A binder for a Rieske 2Fe-2S protein, explored swap by swap

What stands out on this target? A phenylalanine, sitting in a strand with its greasy ring open to a partner. The target is a Rieske 2Fe-2S domain-containing protein from Actinomycetota, and the sequence shown may be only one domain of it. Rieske domains hold an iron-sulfur cluster with cysteines and histidines, and typically pass electrons.

Target sequence: MWIDICSSEEIRKKKKVVAKHEEFNILVIFHNDQIFAFDNECVHKKRELHTGMVFKEKFVCPGHQWAFDLSTGWESVKEQGQPVYTCREVDGVVQLDLSSARVATSA

Starting binder sequence: QSERELEKDLVALLMQIYNYGRREQGESFTPQMAFNGAFQVLKNIFKGDERKIRREKRILERAAKKFIKIVRAQ

Structure prediction before any mutation:
């Protein structure tokens, strides 16, 4: 199920947007002309991920500096996956597929 | 990524770790703890590449000097 998140202009300006829809709490990130989406609840200690930042092509969790691969959600040191979702841009709108949740089990 | 760009990114990382730690732990969270966190991020990202870790740490040390000035100006 695809939902609208924000305009393409908005995500480029803000870099990060939190989407809340029913039980979903999703962090959407713009980086290097790509859009990525994570479950906003960090798998480590359940902290909200959006207060973190992109650093060296990874998203760094604010609590204990876990660093998740932007595409896969894989944290290579701890060997755990953060849930990720599929995004797209259609006619200047950022959309997210709520049914696309996936968790990597390897690098 | 130029050293200047990396230094700016490291200042941002230090500030992010520090602000989060201050919110969660108050005054017991120190600038040194933010430095240790940023260095751990570098070690995790470049694990096994000690030459790159040493190079990036030197840039982190420069970033930390700027970070301390920002914190003290608050």
């Amino acid at each position: 199920m695809w939902i609208d998140i924000c305009s393409s202009e908005e995500i480029r300006k803000k870099k990060k947007v939190v989407a809340k829809h029913e039980e979903f709490n999703i962090l959407v990130i713009f980086h290097n002309d790509q859009i990525f989406a994570f479950d906003n609840e960090c798998v480590h200690k359940k902290r909200e991920l959006h207060t973190g930042m992109v650093f060296k092509e990874k998203f760094v969790c604010p609590g204990h500096q876990w660093a998740f691969d932007l595409s896969t959600g894989w944290e290579s040191v701890k060997e755990q996956g953060q849930p990720v979702y599929t995004c797209r841009e259609v006619d200047g709108v950022v959309q997210l597929d709520l049914s696309s949740a996936r968790v990597a089990t390897s690098a | 990524q130029s050293e200047r760009e990396l230094e700016k990114d490291l200042v941002a990382l230090l500030m992010q770790i520090y602000n989060y730690g201050r919110r969660e732990q108050g005054e017991s969270f120190t600038p040194q703890m933010a430095f240790n966190g940023a260095f751990q991020v570098l070690k995790n990202i470049f694990k096994g590449d000690e030459r790159k870790i040493r190079r990036e740490k030197r840039i982190l040390e420069r970033a930390a000097k700027k970070f301390i000035k920002i914190v003290r100006a608050q």

How does the starting binder meet that ring, F55? It is a 74-residue minibinder with three helices. L6, D9, L10 and L13 from helix 1 and V41, L42 and I45 from helix 2 gather around F55. A12, L13 and Q16 cover the target's M53. At the rim, binder E24 pairs with target R47, and binder E56 with target K56.

How is each mutant judged? Both the structures and the effects described here are computed, read from predicted binding interfaces and not measured. Each mutant is compared with the best design so far, and its swaps are kept only if it is predicted to do better.

What's the likely effect of K47L, in a binder loop? Likely no real change in predicted binding, so K47 stays. The lysine only grazes the target's S76 and V77, and the leucine has no steady contact. With so little touching beforehand, there was probably little to lose.

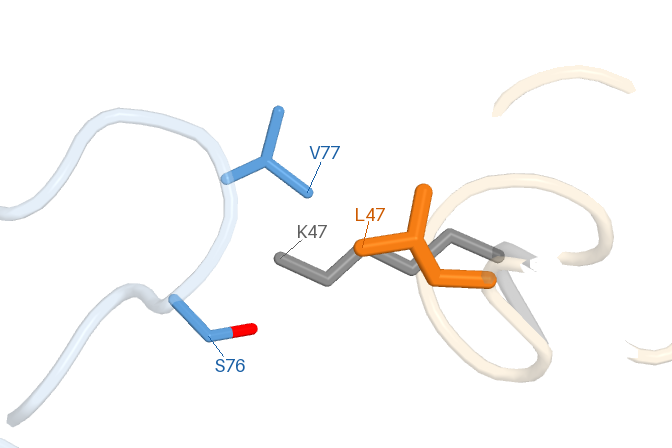
Close-up of K47L near target residues S76 and V77, with the old side chain gray, the new one orange and the target blue. Only one of the repeated predictions is pictured each time, with dashes for its possible hydrogen bonds; some don't hold up in repeat predictions, and the text doesn't count them.

Hey, D9E together with G21N, both on helix 1: good idea or bad idea for binding? Neither, really; predicted binding holds steady, and the best design so far is unchanged. E9 still lies against F55, as D9 did, and keeps the same charge. G21 has no steady contact, while N21 hydrogen-bonds to the backbone of target P62. That new bond brings no visible benefit in this pair.

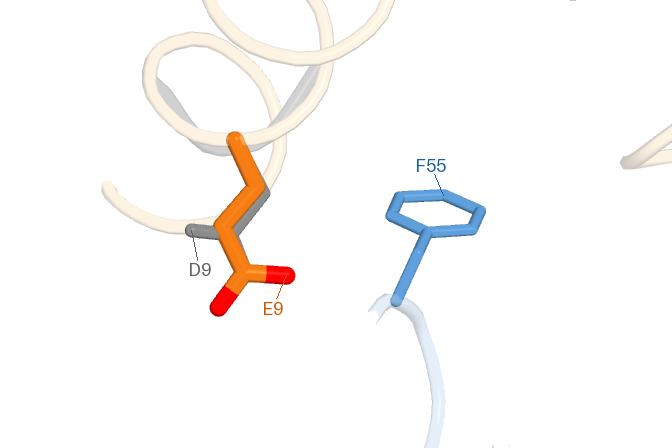
Close-up of D9E beside target residue F55.

Is the L13Y mutant, changed in the middle of helix 1, a weaker or stronger partner for the target? Much weaker, by prediction, so L13 stays. The leucine touches both M53 and F55; the tyrosine keeps M53, reaches V60 and loses F55. Contacts from Q1, D9 and A12 disappear too. The bulkier, more polar tyrosine probably fits this greasy spot poorly.

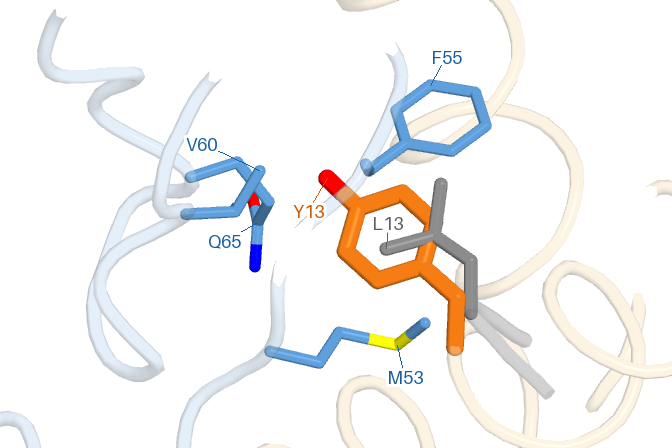
Close-up of L13Y with target residues M53, F55, V60 and Q65.

Does the I17L mutant, one helix turn further along, retain, exceed or fall short of the binding of the best design so far? It retains it, by prediction, and I17 stays. Isoleucine rests on target Q65, whereas leucine leans on P62 instead. The two side chains are equal in size and similarly greasy, which may be why the exchange evens out.

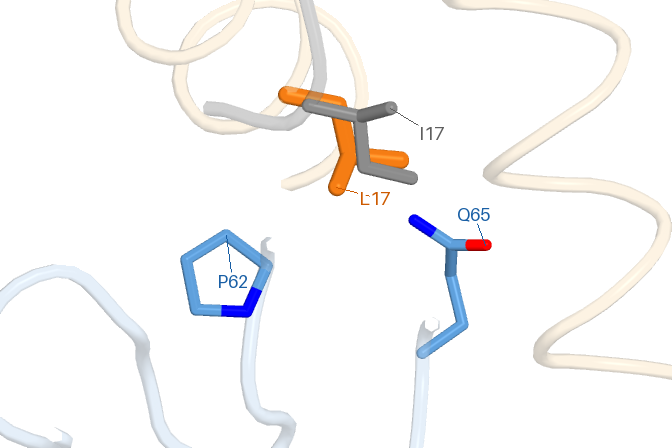
Close-up of I17L with target residues P62 and Q65.

What does Y20F, also on helix 1, do to the binder's affinity for the target? Nothing meaningful; predicted affinity holds steady, and Y20 stays. Tyrosine hydrogen-bonds to target R47 and lies over R47, P62 and G63. Phenylalanine lacks the hydroxyl and gives up R47, but still covers P62 and G63. The aromatic ring probably matters more here than the hydroxyl.

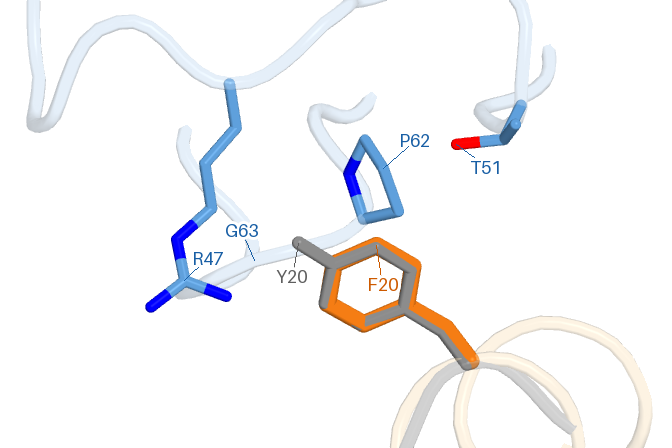
Close-up of Y20F with target residues R47, T51, P62 and G63.

What's the likely effect of Q16N, on the helix 1 face that meets M53? Likely a gain in binding, so N16 is carried forward in the new best design so far. Both side chains hydrogen-bond to the backbone of target T51 and rest on G52 and M53. Y20 also picks up contact with T51. Asparagine is the shorter amide, but these nearly identical contacts don't really explain the gain.

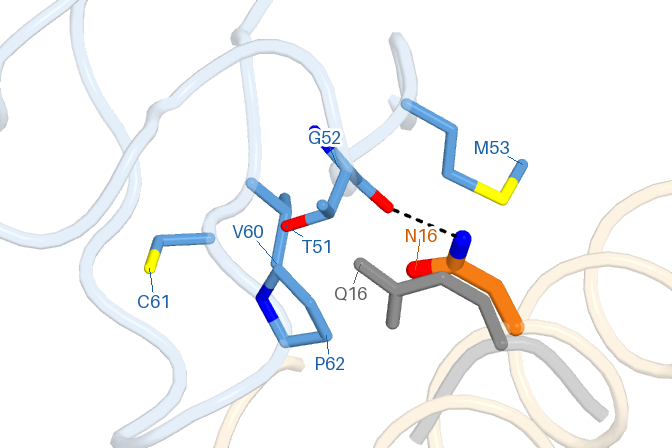
Close-up of Q16N with target residues T51, G52, M53, V60, C61 and P62.

Hey, A12E, on helix 1 against M53: good idea or bad idea for binding? Neither; predicted binding stays level, and A12 is kept. The small alanine touches M53, and so does the longer, charged glutamate. Keeping that contact may offset the awkwardness of placing a charge beside a greasy methionine.

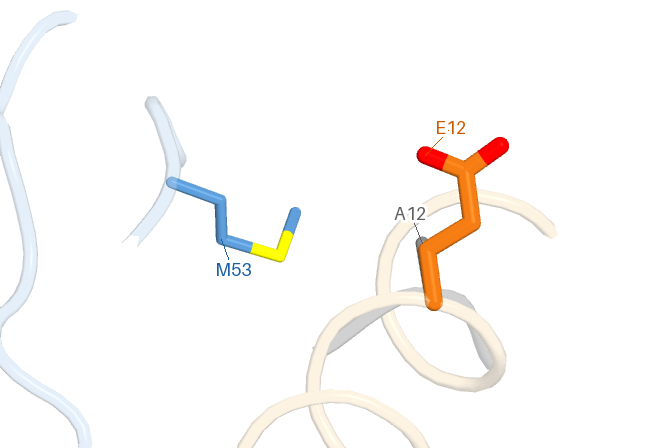
Close-up of A12E beside target residue M53.

Is the mutant with L13V on helix 1 and L42F on helix 2 a weaker or stronger partner for the target? Weaker, it appears from the prediction, so both leucines stay. V13 still reaches M53 and F55, but F42 loses the contact L42 made with F55. The salt bridge between binder E56 and target K56 goes as well. Less greasy cover on F55 may be the cause, though the two swaps can't be separated.

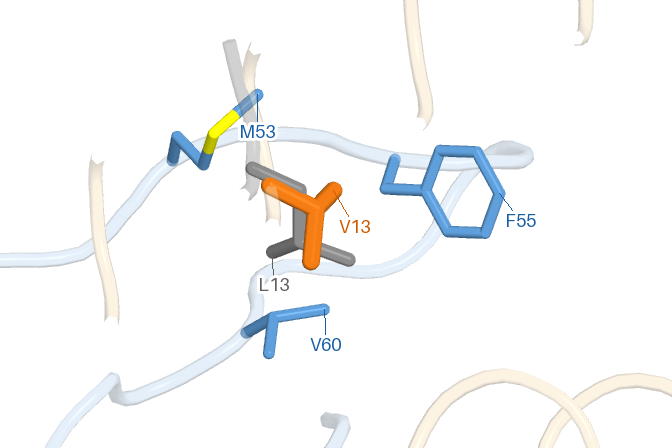
Close-up of L13V with target residues M53, F55 and V60.

Does the E24T mutant, changed towards the end of helix 1, retain, exceed or fall short of the binding of the best design so far? It retains it, as far as the prediction shows, and E24 stays. Glutamate forms a salt bridge with target R47; threonine, having no charge, makes no steady contact. That charge pair probably adds little to the predicted binding.

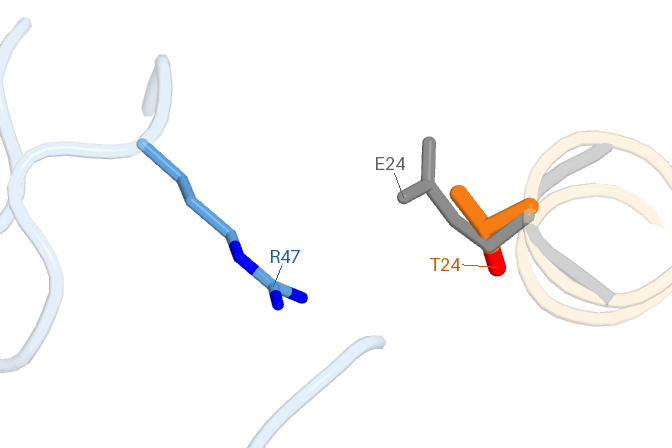
Close-up of E24T beside target residue R47.

What does I17L do to affinity now that N16 is in place? Nothing meaningful, by prediction, so I17 remains. In this setting isoleucine touches both P62 and Q65, and leucine keeps only P62. As before, two greasy side chains of equal size appear interchangeable.

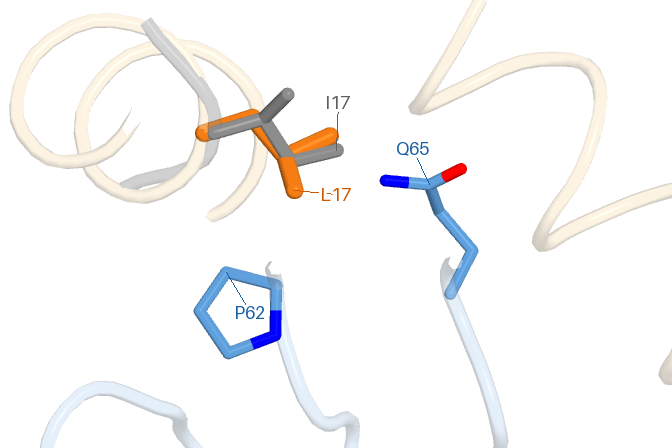
Close-up of I17L, made alongside N16, with target residues P62 and Q65.

What's the likely effect of E56Y, on helix 3? Likely no real change in predicted binding, and E56 stays. The glutamate's salt bridge with target K56 is lost, and the uncharged tyrosine only brushes that lysine. This rim charge pair, too, seems to count for little by itself.

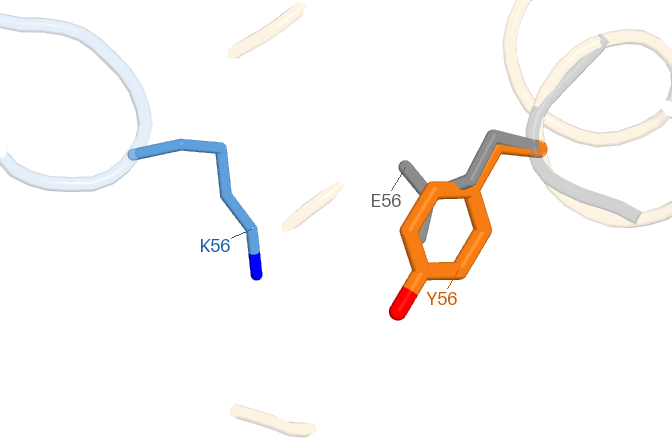
Close-up of E56Y beside target residue K56.

Hey, L6I with D9E, near the start of helix 1: good idea or bad idea for binding? Neither, on the prediction; L6 and D9 both stay. I6 gives up F55 and has only slight contact with target K56. E9 keeps F55 and adds a salt bridge with K56, while Q1 loses its hydrogen bond to that lysine. The new charge pair may make up for the lost greasy contact.

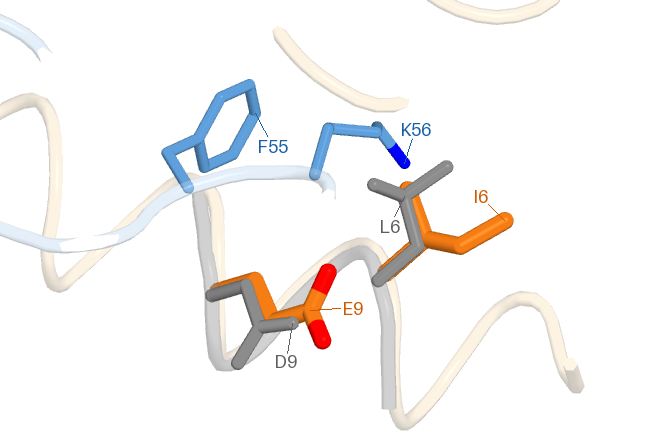
Close-up of D9E and L6I with target residues F55 and K56.

Is the mutant with G37R and F46N, both on helix 2, a weaker or stronger partner for the target? Stronger, it appears from the prediction, so R37 and N46 join N16 in the new best design so far. G37 hardly meets Q65, but R37 hydrogen-bonds to Q65 and to the backbone of G63. Against that, F46 had covered target K56 and N46 scarcely does, and Q1 loses its bond to K56. Arginine's long, polar side chain plausibly helps, but nothing here isolates it from F46N.

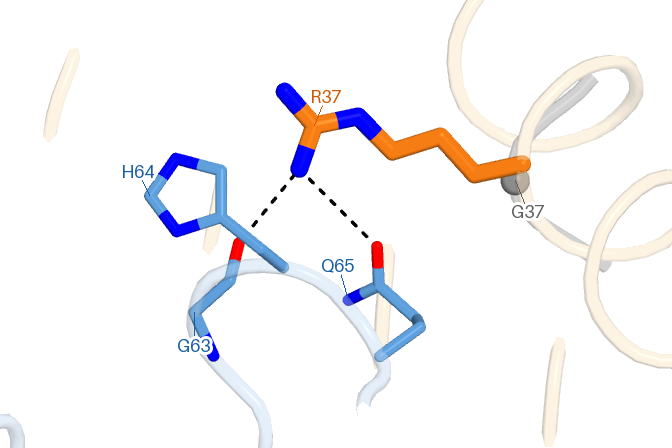
Close-up of G37R with target residues G63, H64 and Q65.

Does the mutant with N16Q and N46H retain, exceed or fall short of the binding of the best design so far? It retains it, by prediction, and both asparagines stay. Q16 keeps the T51 backbone bond and the G52 and M53 contacts, and adds P62. H46 covers target K56, but I45 loses K58. The similar chemistry of the two amides may explain the steady result at 16, although H46 could be masking a difference.

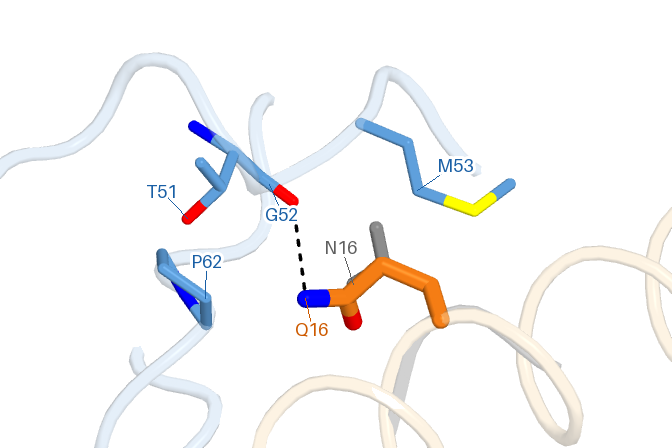
Close-up of N16Q with target residues T51, G52, M53 and P62.

What does I45E on helix 2, paired with E56Q on helix 3, do to the binder's affinity for the target? It lowers it, by prediction, so I45 and E56 stay. I45 touches F55, K56 and K58; E45 gains a salt bridge with K58 but abandons F55. Q56 loses the salt bridge with K56. Swapping a greasy side chain for a charged one beside F55 is a plausible cause, but the pair was not split.

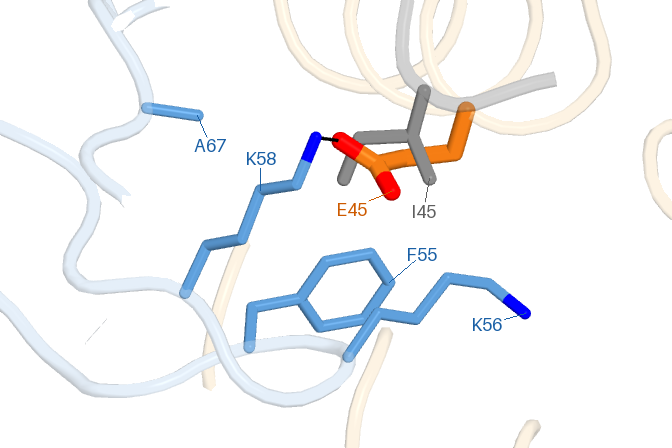
Close-up of I45E with target residues F55, K56, K58 and A67.

What's the likely effect of L6F with R23Y, both on helix 1? Likely no real change in predicted binding, and L6 and R23 stay. F6 keeps F55 and adds K56, as one greasy side chain replaces another. R23 had only slight contact with T51, and Y23 has none that is steady.

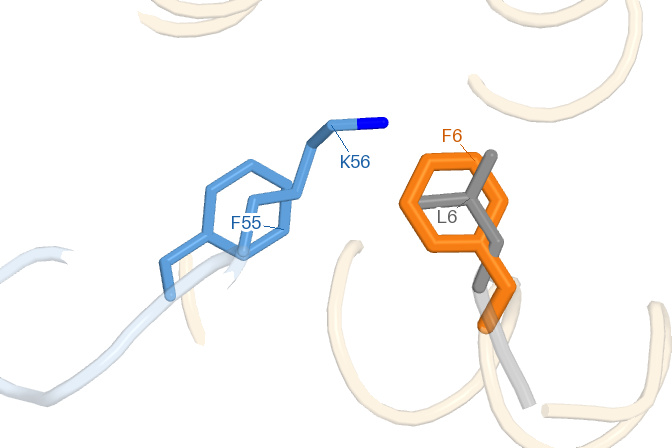
Close-up of L6F with target residues F55 and K56.

Hey, I17V with Y20W on helix 1: good idea or bad idea for binding? Bad idea; predicted binding drops, and I17 and Y20 stay. V17 still rests on Q65, and W20 keeps P62 and G63 while adding R47. The contacts therefore don't explain the loss, and neither swap can be singled out.

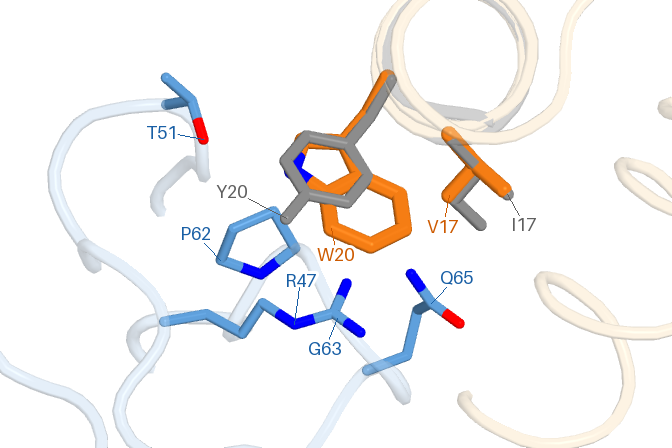
Close-up of Y20W and I17V with target residues R47, T51, P62, G63 and Q65.

Which design comes out on top? The one carrying Q16N, G37R and F46N, predicted to bind far better than the starting binder.

Final binder sequence: QSERELEKDLVALLMNIYNYGRREQGESFTPQMAFNRAFQVLKNINKGDERKIRREKRILERAAKKFIKIVRAQ

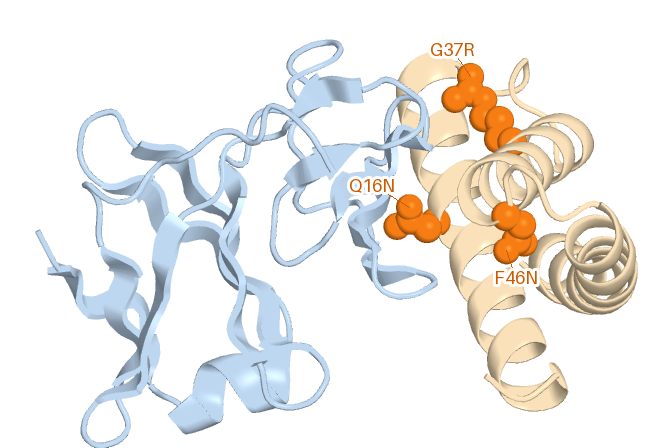
The whole final complex, with the target pale blue, the binder pale orange and the side chains that differ from the start shown as orange spheres.

So what does this target want from a binder? The predictions favor a greasy cluster around F55, built from L6, L10 and L13 on helix 1 and V41, L42 and I45 on helix 2. Position 13 looks the strictest: leucine suits M53 and F55, and tyrosine there is costly. Position 6 is more forgiving, accepting phenylalanine or isoleucine, though each came with a second swap. L10 and V41 were never varied, so their importance is inferred from contacts alone.

Around that cluster, position 16 favors a side-chain amide that can bond to the T51 backbone. Asparagine did better than glutamine when tested alone, but a later paired swap blurs the difference. Position 17 takes isoleucine or leucine, and position 20 takes tyrosine or phenylalanine. At position 37, a long, polar arginine that reaches Q65 and G63 looks promising, with the credit shared with N46.

What should be avoided? Above all, tyrosine at 13. More tentatively, a charge at 45, phenylalanine at 42, and valine at 17 combined with tryptophan at 20. Nor do the predictions favor leaning on rim salt bridges: losing the one from E24 to R47, or the one from E56 to K56, made no real difference when each was tested alone.